# Design review: a minibinder for a Lapidilactobacillus acetyltransferase

A phenylalanine near the end of a helix was the landmark of this site on the target, a Lapidilactobacillus acetyltransferase annotated with the ribosomal protein N-acetylases. A 63-residue minibinder faced the site with two helices. All structures and binding effects described here came from computational prediction, and none from laboratory measurement.

Target sequence: MFCYQVDAELQLAIPRLKDAEAVFALIQKDREYLAKWLPWVKQMKSVEAERDFIKTSLANFGSGKSLNLLIWYRGQYAGNISFNTINSENHSADIGYLLGQDFQHLGIMHRSVAALLAIGFTEYQLEKIVIKAATGNQPSNQVIQKLGLHHDGIERHAEMINQQWLDLDVYSILKSEWQHA

Starting binder: SNQFLLEVIEAMMEDYAEELVNEPDDVKQFYVDVFRTALSYFGIDEEISQRLLDKFERDLFEN

Backbone model:
């Protein structure tokens, strides 16, 4: 069993190759919605491409370079939450996530981020965890603010999306600031 | 702690042995290498690691 049980209805699980079908189906359904902030979604065009991404994710898990988890809500694939890069030298990592359109406003992302913070500070012995969100992405910024992370500043012209430079709000939390909730 | 990660890795190896039984040998070997690397990276005891890997390889290649 490769799952972290967050609560009665929410699990975070390491991907299986067979999960590629569910992941691709959600991406197909929500492609335009997700592509607003996640342009790589436009390039995910087949189950085989998602299967290859899962293989890469598992290799990176094994080497400690990243951690990619599938969010399962009431038995349905709802999205991903990840440490995109784990810096083992500095004991830091950054969180990225996506959530399908039908799974918004259910408190799923707040609970999933809180669980990944716990995994990072207890199992990966991290000192610092970072989350970034485009300044215009109010839902993501609201999730991060509700978790009480420190606002470190704004990374100007951090990403180019749809021929437009985006600024990112940068948030962090230190191990000494983290409390078991 | 190493005990929690060991339990996660062991559970993954058990589930993947079942999932991978009909895959080509190069796919099976990829997962052997993934789990060998993971056990080493997380500092799991060498005797425990070798026992888990031997069982995983047996389940993948001898069934």
């Amino acid at each position: 069993m490769f799952c972290y049980q967050v609560d009665a209805e929410l699990q975070l699980a390491i991907p299986r190759l067979k999960d590629a079908e569910a992941v691709f189906a959600l991406i197909q359904k929500d492609r335009e919605y997700l592509a607003k902030w996640l342009p790589w979604v436009k390039q995910m065009k087949s189950v085989e491409a998602e299967r290859d991404f899962i293989k890469t994710s598992l290799a990176n898990f094994g080497s400690g370079k990243s951690l990619n988890l599938l969010i399962w809500y009431r038995g349905q694939y709802a999205g991903n939450i990840s440490f995109n890069t784990i810096n083992s030298e500095n004991h830091s990592a950054d969180i990225g996530y996506l959530l399908g359109q039908d799974f918004q406003h259910l408190g799923i992302m707040h609970r999933s981020v809180a669980a990944l913070l716990a995994i990072g500070f207890t199992e990966y012995q991290l000192e610092k965890i970072v989350i970034k969100a485009a300044t215009g992405n109010q839902p993501s910024n609201q999730v991060i603010q509700k978790l009480g992370l420190h606002h470190d500043g704004i990374e100007r012209h951090a990403e180019m999306i749809n021929q437009q430079w985006l600024d990112l709000d940068v948030y962090s939390i230190l191990k000494s600031e983290w409390q078991h909730a | 702690s190493n005990q929690f990660l060991l339990e996660v890795i062991e559970a993954m190896m058990e589930d993947y042995a079942e999932e991978l039984v009909n895959e080509p040998d190069d796919v099976k070997q990829f997962y052997v290498d993934v789990f060998r690397t993971a056990l080493s990276y997380f500092g799991i005891d060498e005797e425990i690691s070798q026992r888990l890997l031997d069982k995983f390889e047996r389940d993948l290649f001898e069934n």

At the start, binder Met12 and Phe42 both lay against that phenylalanine, target Phe61. Each trial edited the incumbent, the best design so far, and was compared with it.

## 1. Ser1 to Asp

Predicted affinity for the Ser1 to Asp variant stayed about the same. At the binder's N-terminus, the serine had only grazed target Thr122 and Glu123, and the aspartate found no lasting partner. There was apparently little to lose, and the incumbent stayed.

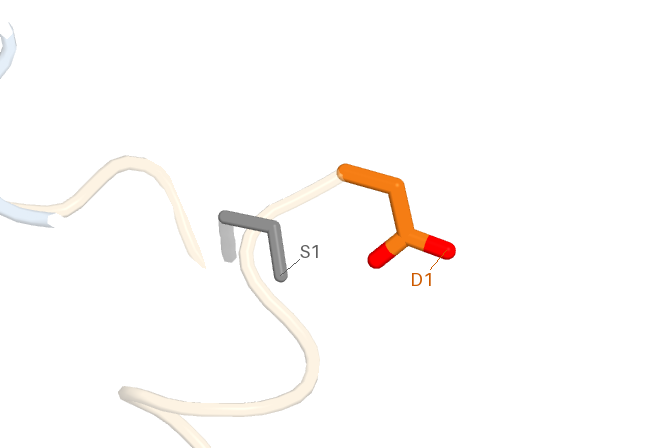
Ser1 to Asp, with the old binder laid onto the new pose, the old side chain gray and the new one orange; target residues, blue in the close-ups, were too distant to draw here. Only one of the repeated predictions is pictured each time, with dashes for its possible hydrogen bonds; the discussion ignores those that don't recur across predictions.

## 2. Glu19 to Lys

After the edit of Glu19 to Lys in helix 1, modelled affinity stood below the incumbent's. The glutamate had hydrogen-bonded to the backbone of target Leu17 and rested against Lys18. Lysine cannot accept such a bond, a plausible cause, but the variant could not be placed reliably enough to tell. Glu19 was retained.

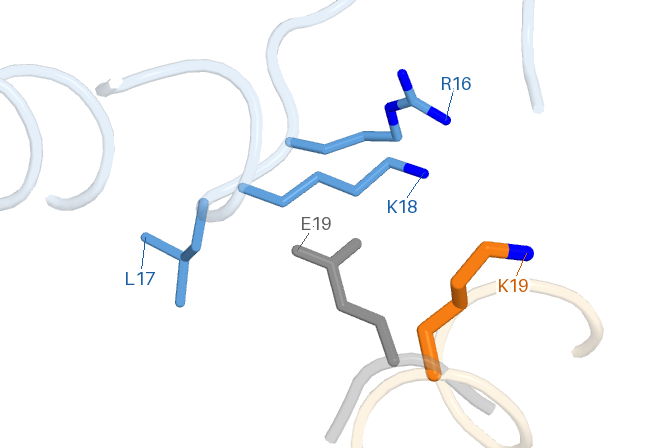
Glu19 to Lys, beside target Arg16, Leu17 and Lys18.

## 3. Glu23 to Arg

The Glu23 to Arg variant was predicted to bind about as strongly as the incumbent. This binder loop position exchanged a salt bridge with target Arg51 for a positive charge near Arg51 and Lys55. The contacts did not explain why that went unpenalized, and the edit was not kept.

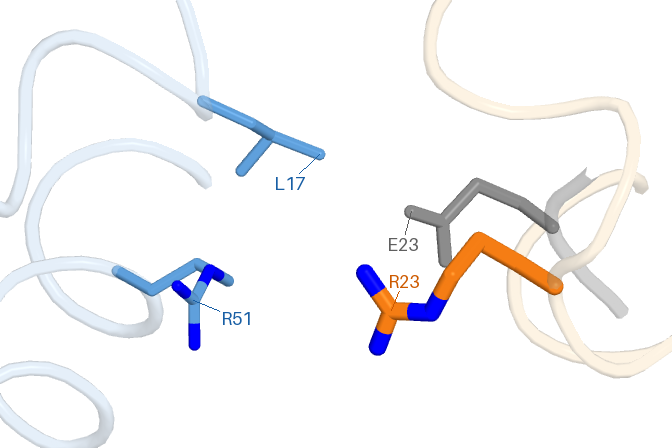
Glu23 to Arg, with target Leu17 and Arg51.

## 4. Val34 to Ile and Phe42 to Tyr

The computed effect of Val34 to Ile with Phe42 to Tyr, both in helix 2, was strongly positive. Isoleucine kept the valine's contact with target Ala59 and reached Leu58 as well. Tyrosine preserved the ring contacts with target Phe61 and Tyr124, while its hydroxyl added hydrogen bonds to the Phe61 backbone and to Tyr124.

Elsewhere, binder Val8, Met12 and Asp15 gained contacts, while Tyr31 and Thr37 gave some up. Fuller nonpolar packing and a well-placed hydroxyl could each have helped, but neither edit was tested alone. Both entered the new incumbent.

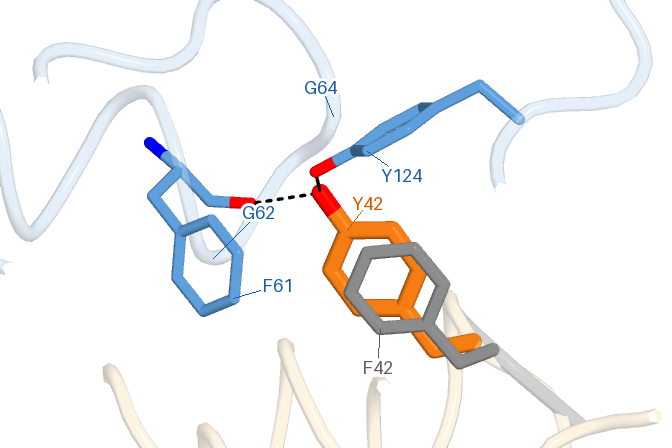
Phe42 to Tyr, among target Phe61, Gly62, Gly64 and Tyr124.

## 5. Ala11 to Trp

With Ala11 to Trp in helix 1, the binder was predicted to underperform the incumbent. Both side chains touched only target Phe2. The large indole may have been awkward to accommodate, though the contacts showed no clear cause. Alanine stayed.

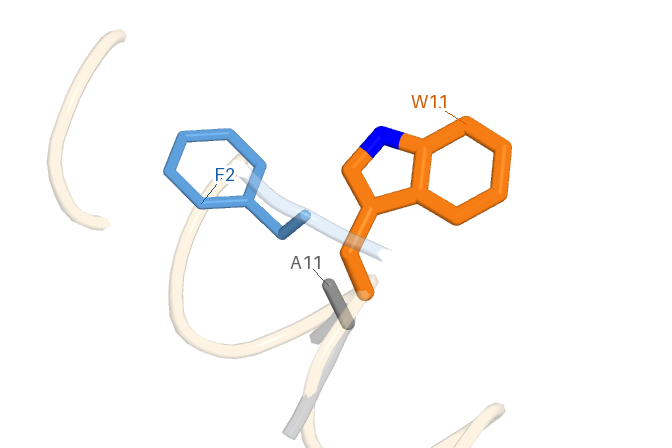
Ala11 to Trp, next to target Phe2.

## 6. Glu19 to Leu

Glu19 to Leu left predicted affinity severely compromised. In the incumbent, the glutamate hydrogen-bonded to the backbone of target Leu17 and Lys18, residues that leucine merely brushed. Binder Tyr16 also lost its bond to the target Pro15 backbone, and binder Tyr31 and Ile34 lost contact with target Leu58. This suggested that the carboxylate helped seat both helices, and the edit was dropped.

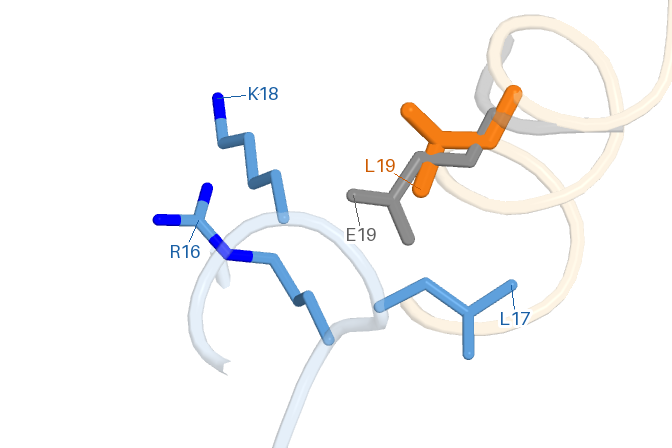
Glu19 to Leu, with target Arg16, Leu17 and Lys18.

## 7. Ser1 to His and Glu19 to Leu

Predicted affinity for the variant combining Ser1 to His and Glu19 to Leu fell sharply. Histidine, like serine, only skimmed target Glu123. Leucine now lay against target Leu17, but the glutamate's hydrogen bonds were gone and the same wider losses recurred. Given the previous trial, the leucine was the likely cause. Neither edit was kept.

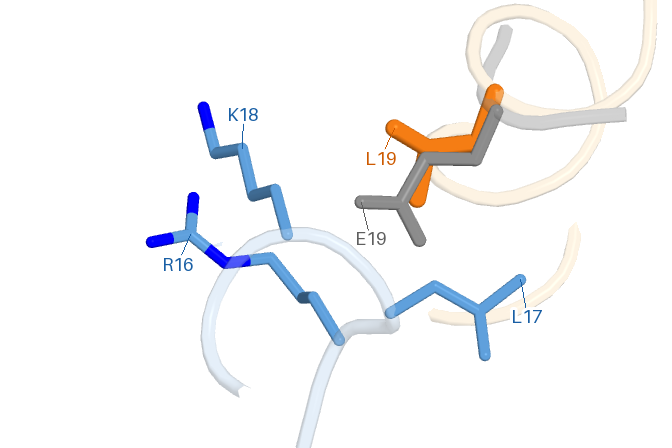
Glu19 to Leu in the double variant, with target Arg16, Leu17 and Lys18.

## 8. Ala11 to Val

After Ala11 to Val, computed affinity stood roughly level with the incumbent's. Valine retained the contact with target Phe2 and added one with Met1. Extra contact at the target's chain end seemed worth little, and alanine remained.

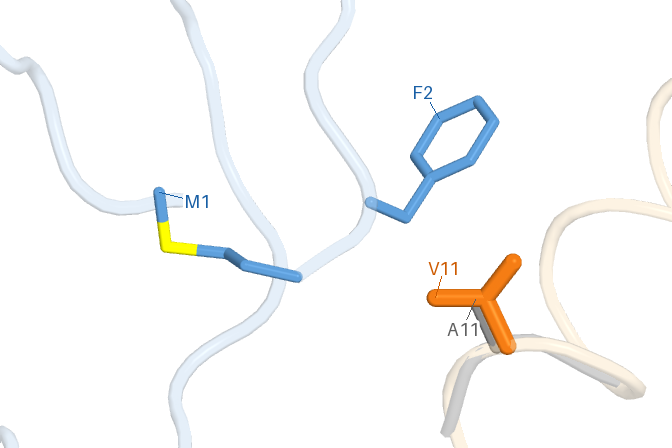
Ala11 to Val, beside target Met1 and Phe2.

## 9. Met12 to Phe and Tyr16 to Val

The variant with Met12 to Phe and Tyr16 to Val, both in helix 1, was expected to bind less strongly than the incumbent. Phenylalanine kept target Ile14 and Leu58 but traded Phe61 for Pro15 and Arg16. Valine touched only target Arg16, giving up Leu17, Leu58 and the bond to the Pro15 backbone.

Polar contacts appeared elsewhere, while binder Phe4, Leu5 and Val8 lost nonpolar ones. Helix 1 may have fitted less snugly, although the two edits could not be separated. Both were discarded.

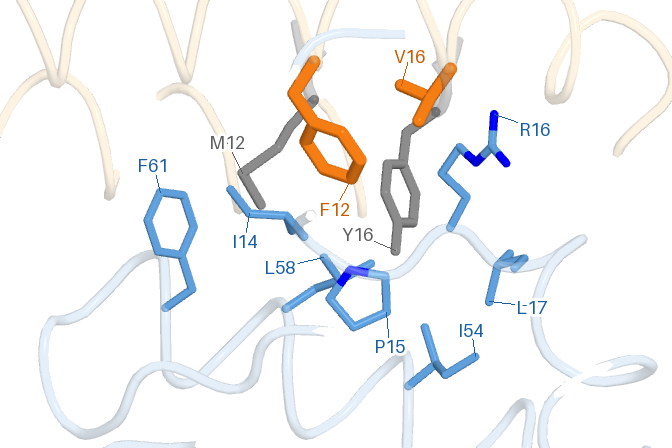
Met12 to Phe and Tyr16 to Val, with target Ile14, Pro15, Arg16, Leu17, Ile54, Leu58 and Phe61.

## 10. Phe30 to Asp

The modelled effect of Phe30 to Asp on binding was positive. In the incumbent, this helix 2 ring had no consistent target partner, whereas aspartate lay against target Lys55 and formed a salt bridge with it. Binder Ser1 gained a backbone hydrogen bond to target Glu123, while some other helix 1 contacts lapsed. An acid probably suited the nearby lysine better than an idle ring did, and Asp30 was carried forward.

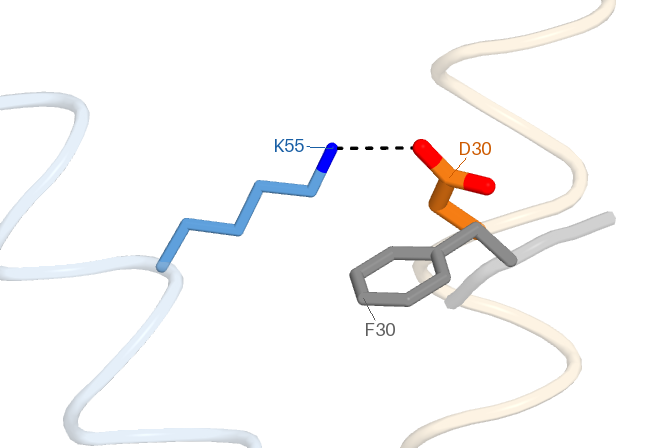
Phe30 to Asp, next to target Lys55.

## 11. Ala11 to Phe

With Ala11 to Phe in place, the binder appeared in the prediction to match the incumbent. The ring met target Phe2, just as alanine had, and was not adopted. Its tolerance suggested that the earlier tryptophan penalty did not extend to all bulky side chains.

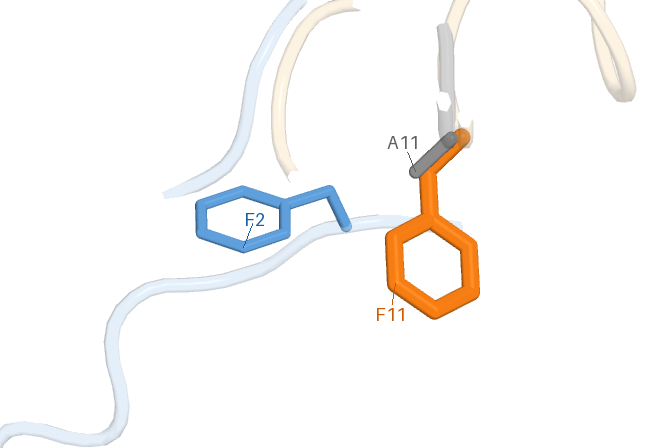
Ala11 to Phe, beside target Phe2.

## 12. Glu19 to Trp and Tyr41 to Leu

Glu19 to Trp with Tyr41 to Leu left computed affinity heavily compromised. Tryptophan touched target Leu17 and Lys55 but replaced neither of the glutamate's bonds to the backbone. In helix 2, leucine kept target Ser63 and lost Gly64. The decline was consistent with earlier replacements of binder Glu19, though the leucine could have contributed. The incumbent stood.

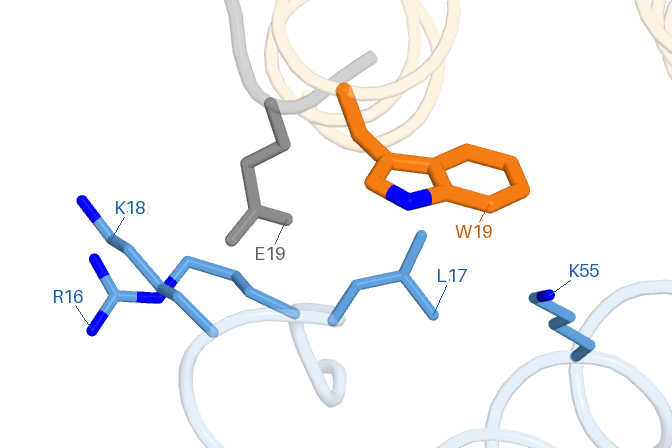
Glu19 to Trp, with target Arg16, Leu17, Lys18 and Lys55.

## 13. Leu5 to Ile

Predicted affinity for the Leu5 to Ile variant was essentially unchanged. Early in helix 1, leucine had touched target Phe61 and Tyr124, while isoleucine reached only Tyr124. Binder Asp15 regained contact with target Arg16. A similarly sized hydrophobic residue seemed an adequate substitute, but it was not kept.

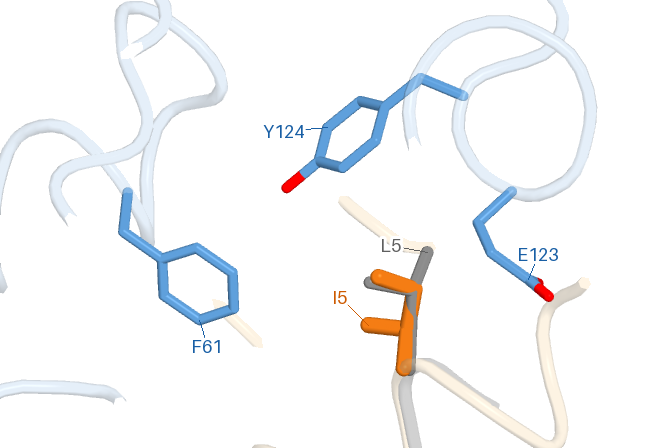
Leu5 to Ile, with target Phe61, Glu123 and Tyr124.

## 14. Leu5 to Trp

After Leu5 to Trp, modelled affinity stood above the incumbent's. Tryptophan held on to target Phe61 and Tyr124, extended to Glu123 and hydrogen-bonded to that residue's backbone. An indole offers both a broad nonpolar face and an NH donor, which likely suited an aromatic patch bordered by a carbonyl. Trp5 joined the incumbent.

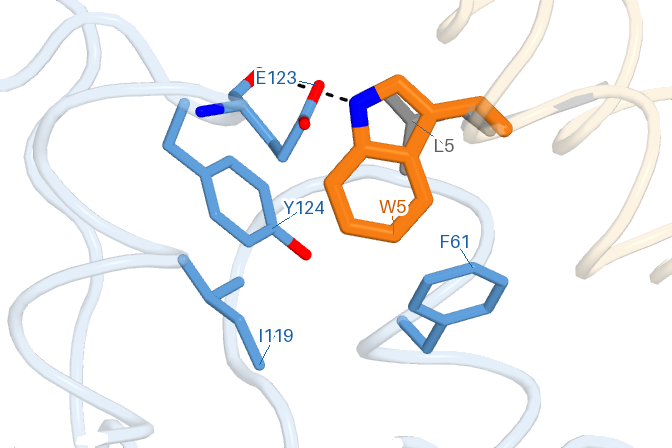
Leu5 to Trp, among target Phe61, Ile119, Glu123 and Tyr124.

## 15. Ile9 to Leu and Met12 to Leu

The variant with Ile9 to Leu and Met12 to Leu was predicted to bind about as strongly as the incumbent. Along helix 1, position 9 still met target Phe61, while position 12 kept Ile14 but lost Leu58 and Phe61. Binder Phe35 picked up target Leu58, perhaps compensating. Neither edit was retained.

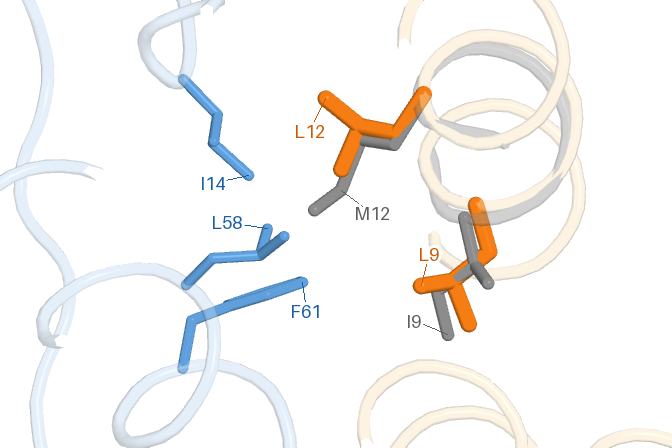
Met12 to Leu and Ile9 to Leu, with target Ile14, Leu58 and Phe61.

## 16. Asp15 to Tyr and Asp30 to Glu

The computed effect of Asp15 to Tyr with Asp30 to Glu was neutral. In helix 1, position 15 moved its hydrogen bond from the backbone of target Met1 to that of Lys18, and binder Glu19 lost its bond to target Leu17. Glutamate at position 30 preserved the salt bridge with target Lys55, suggesting that either acid could serve. Both aspartates stayed.

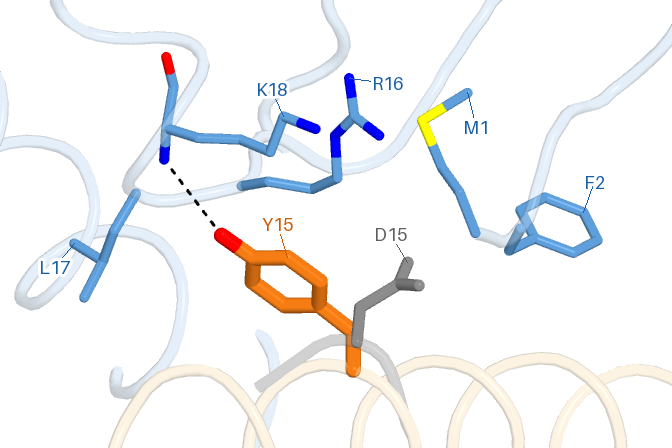
Asp15 to Tyr, with target Met1, Phe2, Arg16, Leu17 and Lys18.

## 17. Trp5 to Glu

With Trp5 to Glu in place, the binder was predicted to underperform the incumbent by a wide margin. Glutamate made only glancing contact with target Glu123, losing the backbone bond and both aromatic partners, Phe61 and Tyr124. Uncovering those rings and placing one acid near another probably explained the drop. Tryptophan remained.

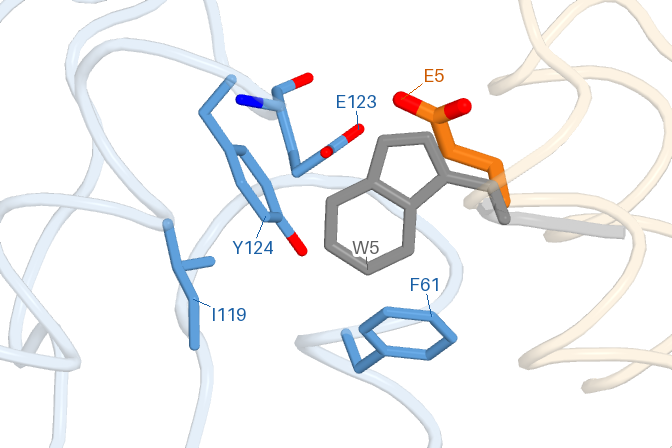
Trp5 to Glu, with target Phe61, Ile119, Glu123 and Tyr124.

## 18. Tyr16 to Ala and Tyr41 to Phe

Tyr16 to Ala with Tyr41 to Phe left predicted affinity effectively unaltered. Phenylalanine kept the contacts with target Ser63 and Gly64 without a hydroxyl. Alanine lost the tyrosine's contacts with target Pro15, Arg16, Leu17 and Leu58, and the salt bridge from binder Asp30 also disappeared.

Binder Val8 gained contact with target Ile14, and binder Ala38 formed a backbone bond with target Gly62, but these did not clearly explain the tolerance. The incumbent was kept.

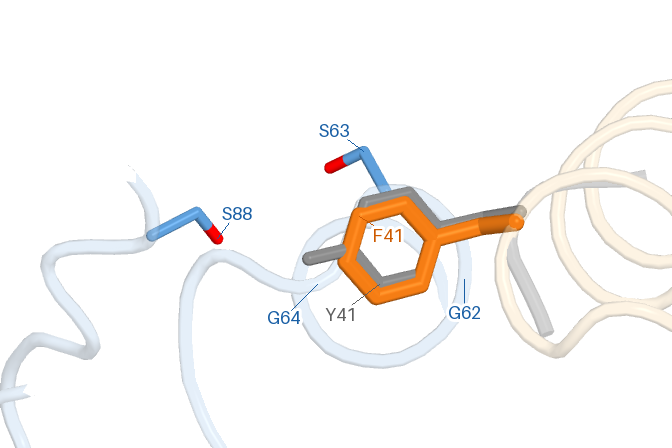
Tyr41 to Phe, with target Gly62, Ser63, Gly64 and Ser88.

## The best design and what the predictions favored

The best design came from trial 14 and combined Leu5 to Trp, Phe30 to Asp, Val34 to Ile and Phe42 to Tyr. Its predicted binding was far better than the starting design's, and its interface was modelled with confidence.

Final binder: SNQFWLEVIEAMMEDYAEELVNEPDDVKQDYVDIFRTALSYYGIDEEISQRLLDKFERDLFEN

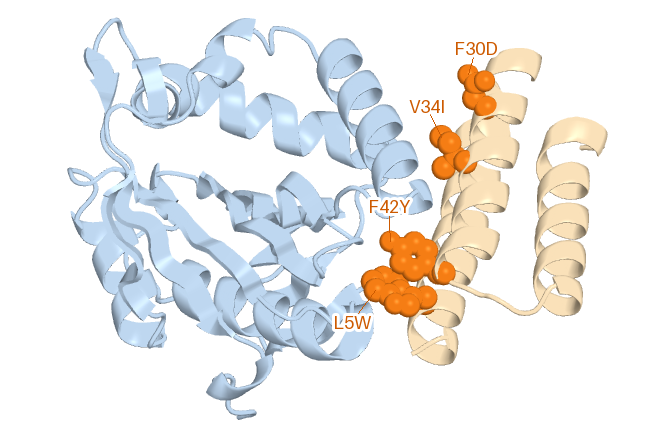
The whole final complex, with the target pale blue, the binder pale orange and the side chains that differ from the start as orange spheres.

The predictions favored covering target Phe61 and Tyr124 with aromatic side chains that could also form hydrogen bonds: tryptophan at binder position 5 and tyrosine at 42, the latter tested only together with isoleucine at 34. They also favored glutamate at 19, facing the backbone of target Leu17 and Lys18, and an acid at 30, near target Lys55. Binder positions 1 and 23 tolerated the single edits tried, and positions 9, 12, 15, 16 and 41 each accepted a substitution within a paired edit.

The predictions weighed most heavily against replacing binder Glu19 or putting glutamate at position 5. They also disfavored tryptophan at 11 and the pairing of phenylalanine at 12 with valine at 16.